The target was the ribosome maturation factor RimM from Eubacterium.

Target sequence: MREHLTGKRSPEHAGDMVELGKVTAAVGLRGEVRVFRYSGTKSTFENRSTILVAGKSYPLEHVRYQKNMAVLKLGGVDDRTAAEHLRGAVVEMPADELPELDDGSFYIRDLLGMTVLNEEDGKVMGSLSNVLTDRAQDIYVVRLADGREIMVPAVKEFIRSIDGEKREIRVTLIEGMME

Starting nanobody, numbered sequentially along the chain: EVQLVESGGGLVQAGDSLRLSCTASGRTSGIFAAAWFRQAPGKEREFVSVILLGAGYTDYADSVRGRFSISADSAKNTVYLQMNSLKPEDTAVYYCAVTRSMISSLLRRPEGYEHWGQGTQVTVSS

Computed backbone of the complex, before any changes:
């Protein structure tokens, strides 16, 4: 699964939390927890020294991956009983600690609400209301002015440009797609 | 314009598998989504599954989720429905349909589909 990521975050986002996933089970003998990763959060556990679980900061000692799951070893969580107490807990990090992106990608949370324009005529179609990420190809969901939503695959054939400064996404549609 | 031909239906026993095919011909450019619907005697046509062509998005009716799988082979202009663990309540005429519409609320509704096949009978005996 590929996620669009971008940009340096402003100080105004310092305190916001980004939910990365949820603890689903205790794993193994030494207090590891299995975390279902929300779509678009792959690799954000890498290179982190701490992570928040149920609102409390823990040292993040080890991470390993299993498809859409991550198995974490948290400092201070050293037996199965302690790990079981974390079941159902939200795993999160401060938004201002998200890595800077230098490849033209965008974080999905920063895409939401962007104005979507038709590349062919320059007219506003609506706004990005959702990104569906639990599949091989991301799907942008665009809410039109009349309340309908359309699904636009996030590929270059449809997504022509994303301008983070103007907060605009330009798309190309195939004739008949919105009838 | 667009012609759709379903195949692969038949009579099977509960627990068996079948694979339906839907082959499109004619003016197929620009088709956005393909879907399977089914209609049992005396009932309304109901949604089974949808795939967005050219993307990995699929969706399923709750009654078949986990048992049925939709896929596509663009080189053959063919959409497949793999039906596993069949039950007598899956007995129906299965129709394939396609649309160029990207409107998400219509993907699970017959009204959202522009072209339909003639249907193939699937009968599951207990």
């Amino acid at each position: 699964m590929r996620e669009h990521l971008t940009g340096k975050r402003s100080p105004e986002h310092a305190g916001d939390m980004v939910e990365l996933g949820k603890v689903t089970a205790a794993v193994g003998l030494r207090g590891e927890v299995r975390v279902f990763r929300y779509s678009g959060t792959k690799s954000t556990f890498e290179n982190r020294s701490t992570i928040l679980v149920a609102g409390k900061s823990y040292p993040l000692e080890h991470v390993r991956y299993q498809k859409n799951m991550a198995v974490l070893k948290l400092g201070g969580v050293d037996d199965r009983t302690a790990a079981e107490h974390l079941r159902g807990a939200v795993v999160e990090m401060p938004a201002d600690e998200l890595p800077e992106l230098d490849d033209g990608s965008f974080y999905i949370r920063d895409l939401l609400g962007m104005t979507v324009l038709n590349e062919e005529d320059g007219k506003v179609m609506g706004s990005l209301s959702n990104v569906l990420t639990d599949r091989a190809q991301d799907i942008y969901v665009v809410r039109l002015a009349d309340g309908r939503e359309i699904m636009v695959p996030a590929v270059k054939e449809f997504i022509r440009s994303i301008d983070g400064e103007k907060r605009e996404i330009r798309v190309t549609l195939i004739e008949g797609m919105m009838e | 314009e667009v012609q759709l031909v379903e195949s692969g239906g038949g009579l099977v026993q509960a627990g068996d598998s079948l694979r339906l095919s839907c082959t499109a011909s004619g003016r197929t450019s620009g088709i956005f989504a393909a879907a399977w619907f089914r209609q049992a005697p005396g009932k309304e046509r109901e949604f089974v599954s949808v795939i967005l062509l050219g993307a990995g998005y699929t969706d399923y009716a709750d009654s078949v989720r986990g048992r049925f799988s939709i896929s596509a082979d663009s080189a053959k202009n063919t959409v497949y429905l793999q039906m596993n663990s069949l039950k007598p309540e899956d007995t129906a005429v299965y129709y394939c349909a396609v649309t160029r519409s990207m409107i998400s609320s219509l993907l699970r509704r017959p009204e959202g589909y522009e072209h339909w096949g003639q249907g193939t009978q699937v009968t599951v005996s207990s």

All structures were predicted, and every statement about binding rests on computed assessments of their interfaces rather than on measurement.

## Step 1: F32W, I103L and S104T

In the starting nanobody, F32 of CDR1 lay against target M151 and P153. In CDR3, I103 touched target R148, while S104 hydrogen-bonded to the target backbone at E149 and touched M151. Substituting all three gave a poorer predicted binder. No reliable pose emerged, so the cause could not be assigned.

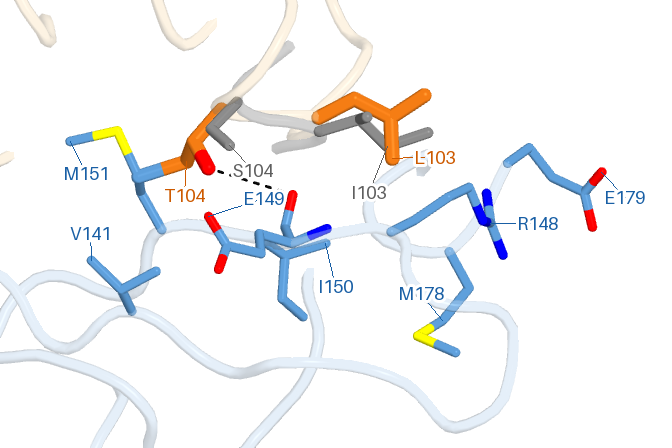
S104T and I103L near target R148, E149 and M151, with old side chains gray, new ones orange and target residues blue. The close-ups each come from a single predicted structure, whose polar contacts are dashed; only those that persist from model to model count as bonds in the text.

## Step 2: A55L and S104I

Larger aliphatic side chains replaced CDR2 residue A55, which rested on target P153, and S104, the partner of target E149. The variant was a poorer predicted binder than the start and could not be placed with confidence. Crowding by L55 was one possible cause.

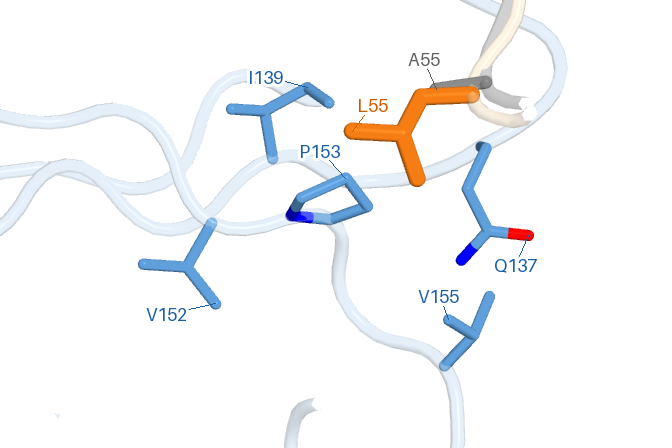
A55L overlaid on the earlier pose, near target Q137, I139 and P153.

## Step 3: S101T, I103L and L107E

Within CDR3, S101 had grazed target G176 and M177, I103 had met R148, and L107 had brushed M151. Predicted binding was poorer than for the starting design. The pose was uncertain, although a charge beside the target's nonpolar M151 may have been unfavorable.

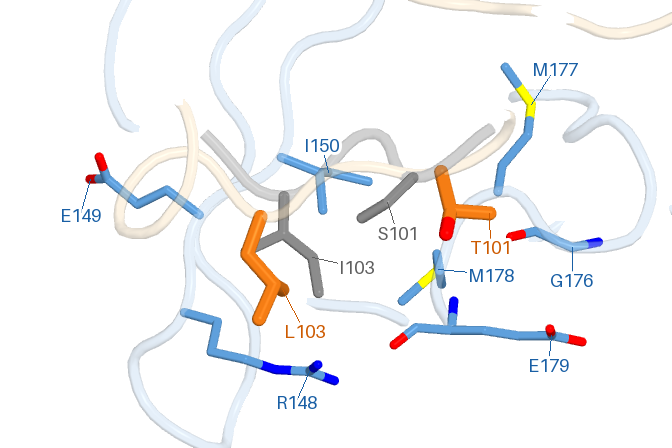
I103L and S101T on the earlier pose, near target R148, G176 and M177.

## Step 4: M102L and P110E

CDR3 residue M102 sat among target I150, V152, L173 and M177, with backbone hydrogen bonds to M151 and M177; binder P110 made no steady contact. This pair also yielded a poorer predicted binder, without a dependable pose. Leucine may have fitted that hydrophobic patch less well than flexible methionine, but its effect was not isolated.

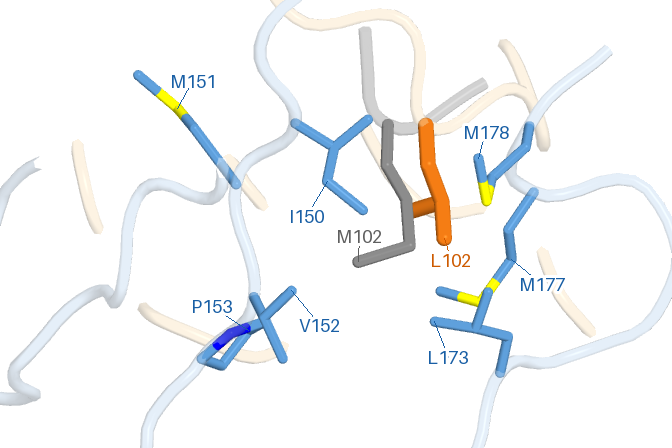
M102L on the earlier pose, among target I150, V152, L173 and M177.

## Step 5: L52A, Y57S and M102Y

Two CDR2 side chains were shortened: L52, which touched target M151, and Y57, which covered target L132, R135, I139 and M151. Binder M102, in the hydrophobic patch, became tyrosine. The result was a poorer predicted binder, leaving the start as the current lead. No pose was reliable; lost CDR2 packing and excess bulk at 102 were both plausible causes.

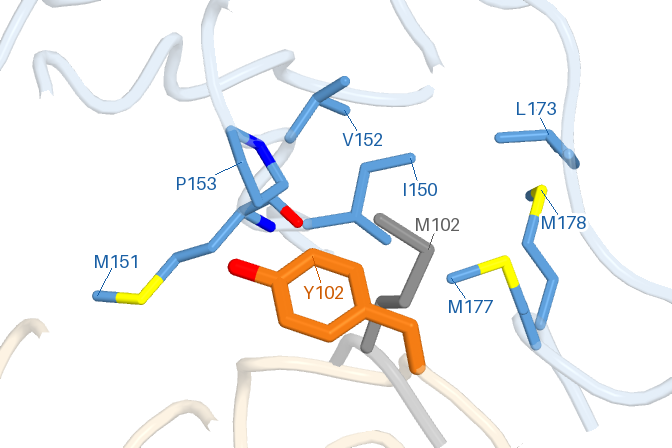
M102Y on the earlier pose, among target I150, V152 and L173.

## Step 6: I103Y and S104I

Tyrosine replaced I103 beside target R148, and isoleucine replaced S104 beside target E149 and M151. Together they made a better predicted binder, which became the current lead. Y103 hydrogen-bonded to target R148 and also reached L144 and I150. I104 kept the backbone bond to target E149 while contacting V141, I150 and M151. Broader packing along the target strand probably helped. Since S104I was accommodated here, A55L became the likelier liability in step 2.

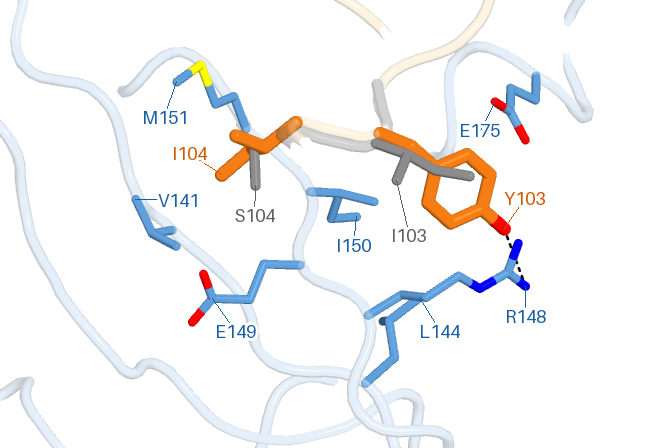
I103Y and S104I with target V141, L144 and R148 to M151.

## Step 7: Y57V, R100T and S101E

In the current lead, Y57 lay on target R135, I139 and M151, CDR3 residue R100 skimmed target E175, and S101 had no steady partner. Their replacement produced a far poorer predicted binder. With no trustworthy pose, the loss of the aromatic ring could not be distinguished from the effect of a more negative loop near acidic target residues.

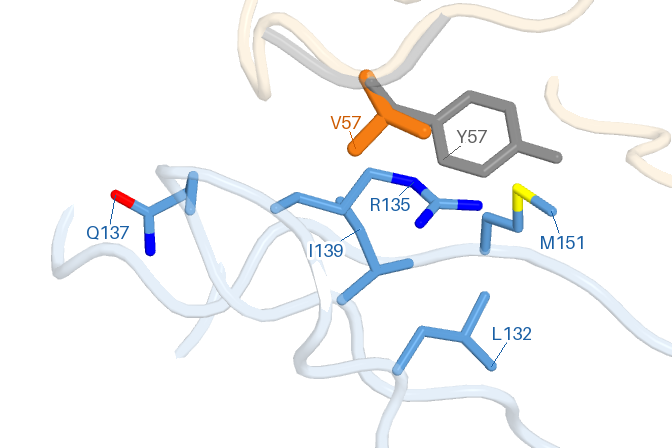
Y57V on the earlier pose, near target R135, I139 and M151.

## Step 8: R100L, M102W and E114M

Tryptophan replaced M102, which contacted target I150, V152 and L173. Binder R100 had only grazed target E175, and binder E114 had no consistent contact. Predicted binding was far poorer than for the current lead. The complex was poorly defined, as with M102Y, suggesting that the patch lacked room for a large ring, although neither substitution was tested alone.

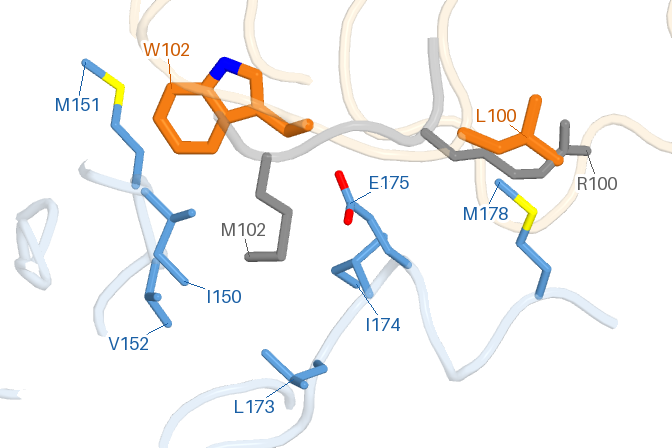
M102W and R100L on the earlier pose, near target I150, L173 and E175.

## Step 9: R100K and I104L

Two conservative substitutions altered R100, in slight contact with target E175, and I104, which lay against target V141 and E149 to M151. The variant was a better predicted binder, and both were carried forward. K100 brushed target E175 and M177. L104 retained the backbone bond but lost target V141 and I150, and binder L52 eased away from target M151. These contacts did not explain the gain.

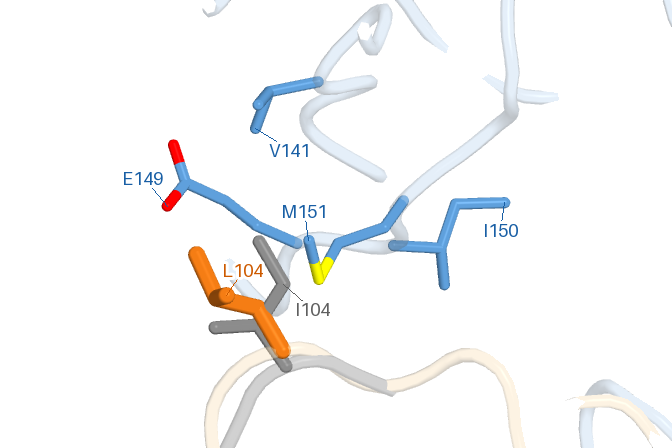
I104L beside target V141, E149, I150 and M151.

## Step 10: Y103I and L106R

Y103 hydrogen-bonded to target R148 and the M178 backbone and touched I150, whereas CDR3 residue L106 had no regular partner. Substituting both made a far poorer predicted binder. I103 still touched target R148 and M178 but formed neither bond, and both it and binder M102 lost target I150. R106 bonded to the target's E179 backbone, close to the like-charged R148. Lost contacts and repulsion could each have contributed.

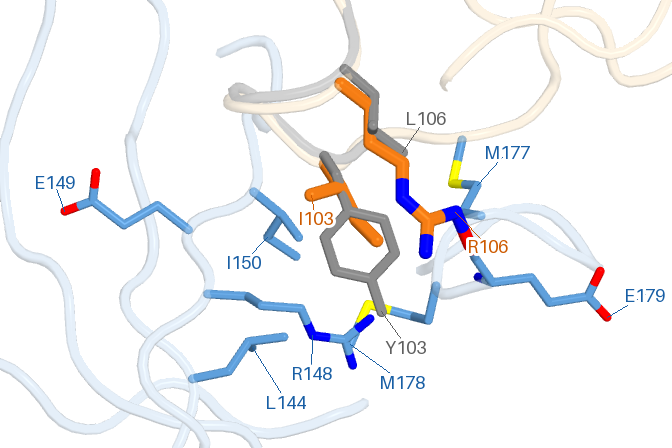
Y103I and L106R near target R148, I150, M178 and E179.

## Step 11: M102V and L107F

M102 now contacted target I150, V152, F158, L173 and M177, and L107 rested on target M151. With valine and phenylalanine in their places, predicted binding was about the same, and the current lead was retained. V102 kept both backbone bonds but packed against only target I150 and M177. F107 met target M151, as binder L52 did again, perhaps offsetting valine's shorter reach.

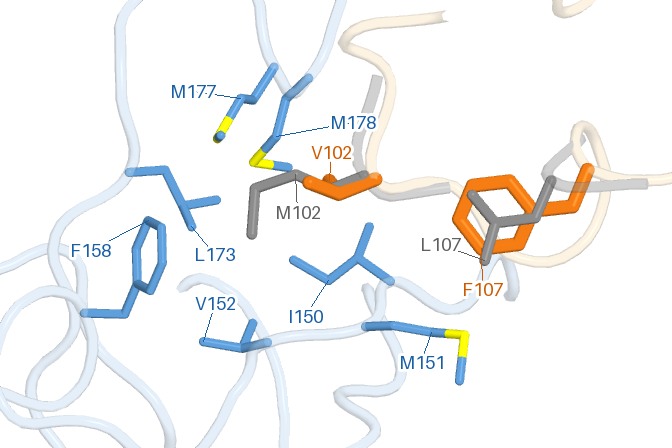
M102V and L107F with target I150, M151, F158 and M177.

## Step 12: L52F and L104F

Phenylalanine replaced L52, which lightly touched target I139 and M151, and L104, which lay against target E149 and M151. A far poorer predicted binder resulted, with no credible pose. Two added rings may have overcrowded the space around target M151.

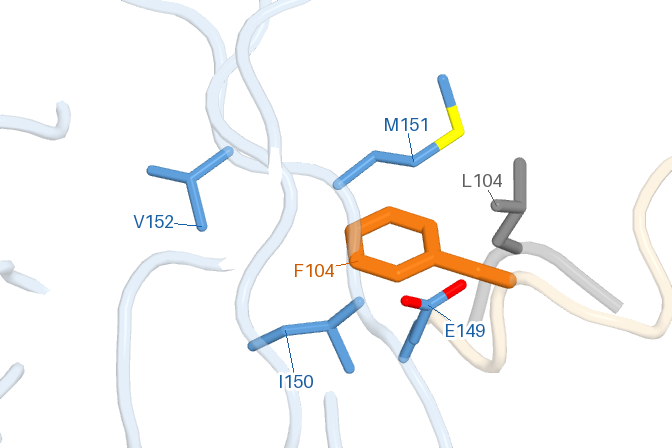
L104F on the earlier pose, beside target E149 to V152.

## Step 13: M102V, L106R and L107F

The substitutions of step 11, at the target's hydrophobic patch and M151, were joined by arginine at the unengaged L106. This design was a comparable predicted binder to the current lead and was not adopted. V102 and F107 behaved as before, although binder F32 lost target M151. R106 again bonded to the target's E179 backbone near R148, apparently at little cost, which implicated Y103I in step 10.

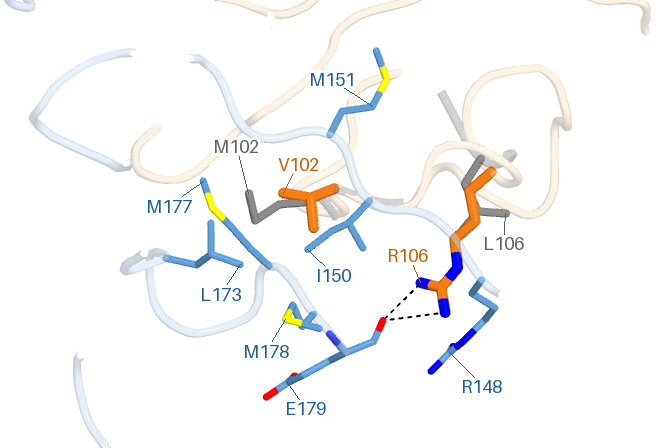
M102V and L106R near target R148, I150, M177 and E179.

## Step 14: Y103I and E114Q

Y103, bonded to target R148 and M178, was replaced together with binder E114, which lacked a steady contact. The variant proved a far poorer predicted binder. I103 retained only target R148, binder F32 lost target M177, and Q114 remained unengaged. Removal of the tyrosine's packing and hydrogen bonds was the likely cause.

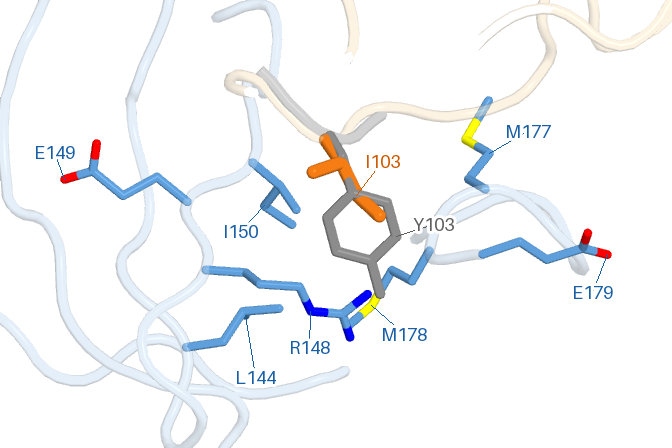
Y103I near target R148, I150 and M178.

## Step 15: L104I, L106R and L107F

Three CDR3 leucines were substituted: L104 on target E149 and M151, L106 without a partner, and L107 on target M151. This combination was a better predicted binder and became the current lead. I104 regained target I150, R106 bonded to the target's E179 backbone without closely approaching R148, and F107 merely grazed target M151. Binder L52, K100 and Y103 gained packing against target M151, G176 and L144, respectively, while Y57 lost target R135. Because R106 and F107 had brought no gain alongside V102 and L104, the benefit probably depended on their neighbors.

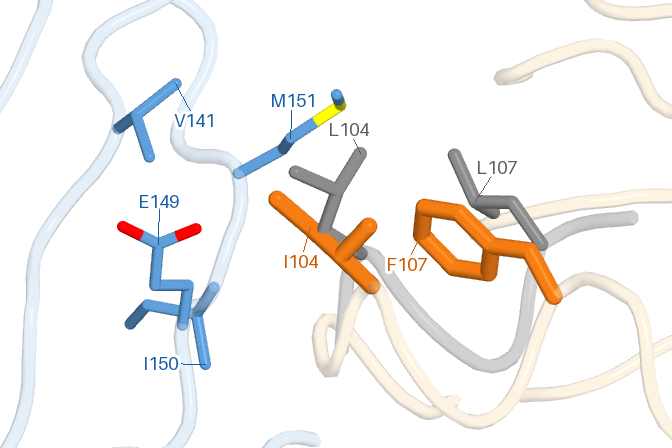
L104I and L107F beside target V141, E149, I150 and M151.

## Step 16: L52V and Y103I

Valine replaced L52, which lay on target M151. Isoleucine replaced Y103, which touched target L144 and I150 and hydrogen-bonded to R148 and M178. The pair gave a better predicted binder and was kept. V52 only brushed target M151, while I103 contacted target R148, I150, M178 and E179. Target E179 also gained a backbone hydrogen bond from binder S101 and packing from R106, although binder M102 lost target V152. Unlike in steps 10 and 14, I103 held target I150, and the closer engagement of E179 may have compensated for the missing tyrosine. The role of L52V could not be separated from that of the altered CDR3.

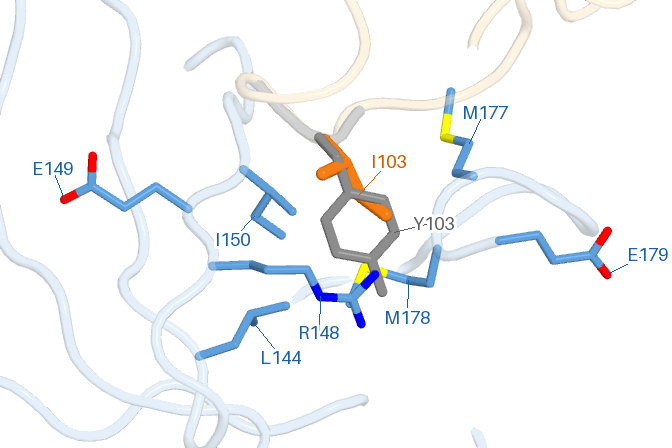
Y103I with target R148, I150, M178 and E179.

## The resulting design and the preferences of RimM

The design from step 16 was the best overall and a far better predicted binder than the start, with a confidently modelled interface. It carried L52V, R100K, S104I, L106R and L107F, position 103 having returned to isoleucine.

Final sequence: EVQLVESGGGLVQAGDSLRLSCTASGRTSGIFAAAWFRQAPGKEREFVSVIVLGAGYTDYADSVRGRFSISADSAKNTVYLQMNSLKPEDTAVYYCAVTKSMIISRFRRPEGYEHWGQGTQVTVSS

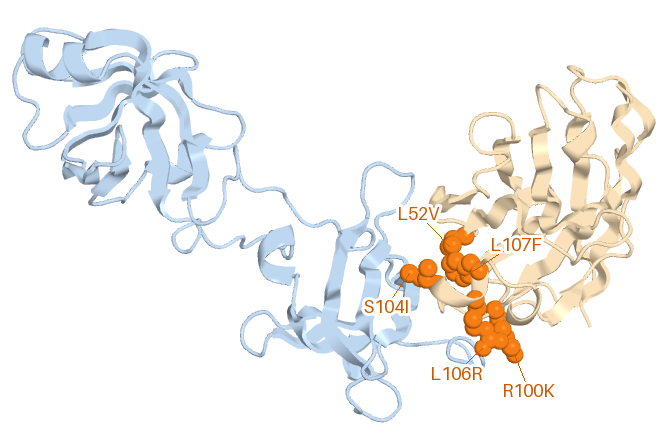
The final complex, with the target pale blue, the binder pale orange and side chains that differ from the start as orange spheres.

The predictions favored a CDR3 anchored by backbone hydrogen bonds from positions 102 and 104 to target E149, M151 and M177, with nonpolar side chains covering the adjoining surface. Methionine suited 102, where valine was tolerated alongside L107F, and isoleucine or leucine suited 104. Position 103 depended on context: tyrosine was preferred beside L104, whereas isoleucine served alongside V52, I104, R106 and F107, with S101 and R106 engaging target E179. Every lead kept aromatic F32 and Y57 and a small A55, which together covered target I139, M151 and P153.

The predictions disfavored variants with leucine or large rings at 102, phenylalanine at both 52 and 104, larger residues at 32 or 55, smaller ones at 57, or glutamate introduced into CDR3. Each of these came with other substitutions, so they remain cautions rather than individually established effects.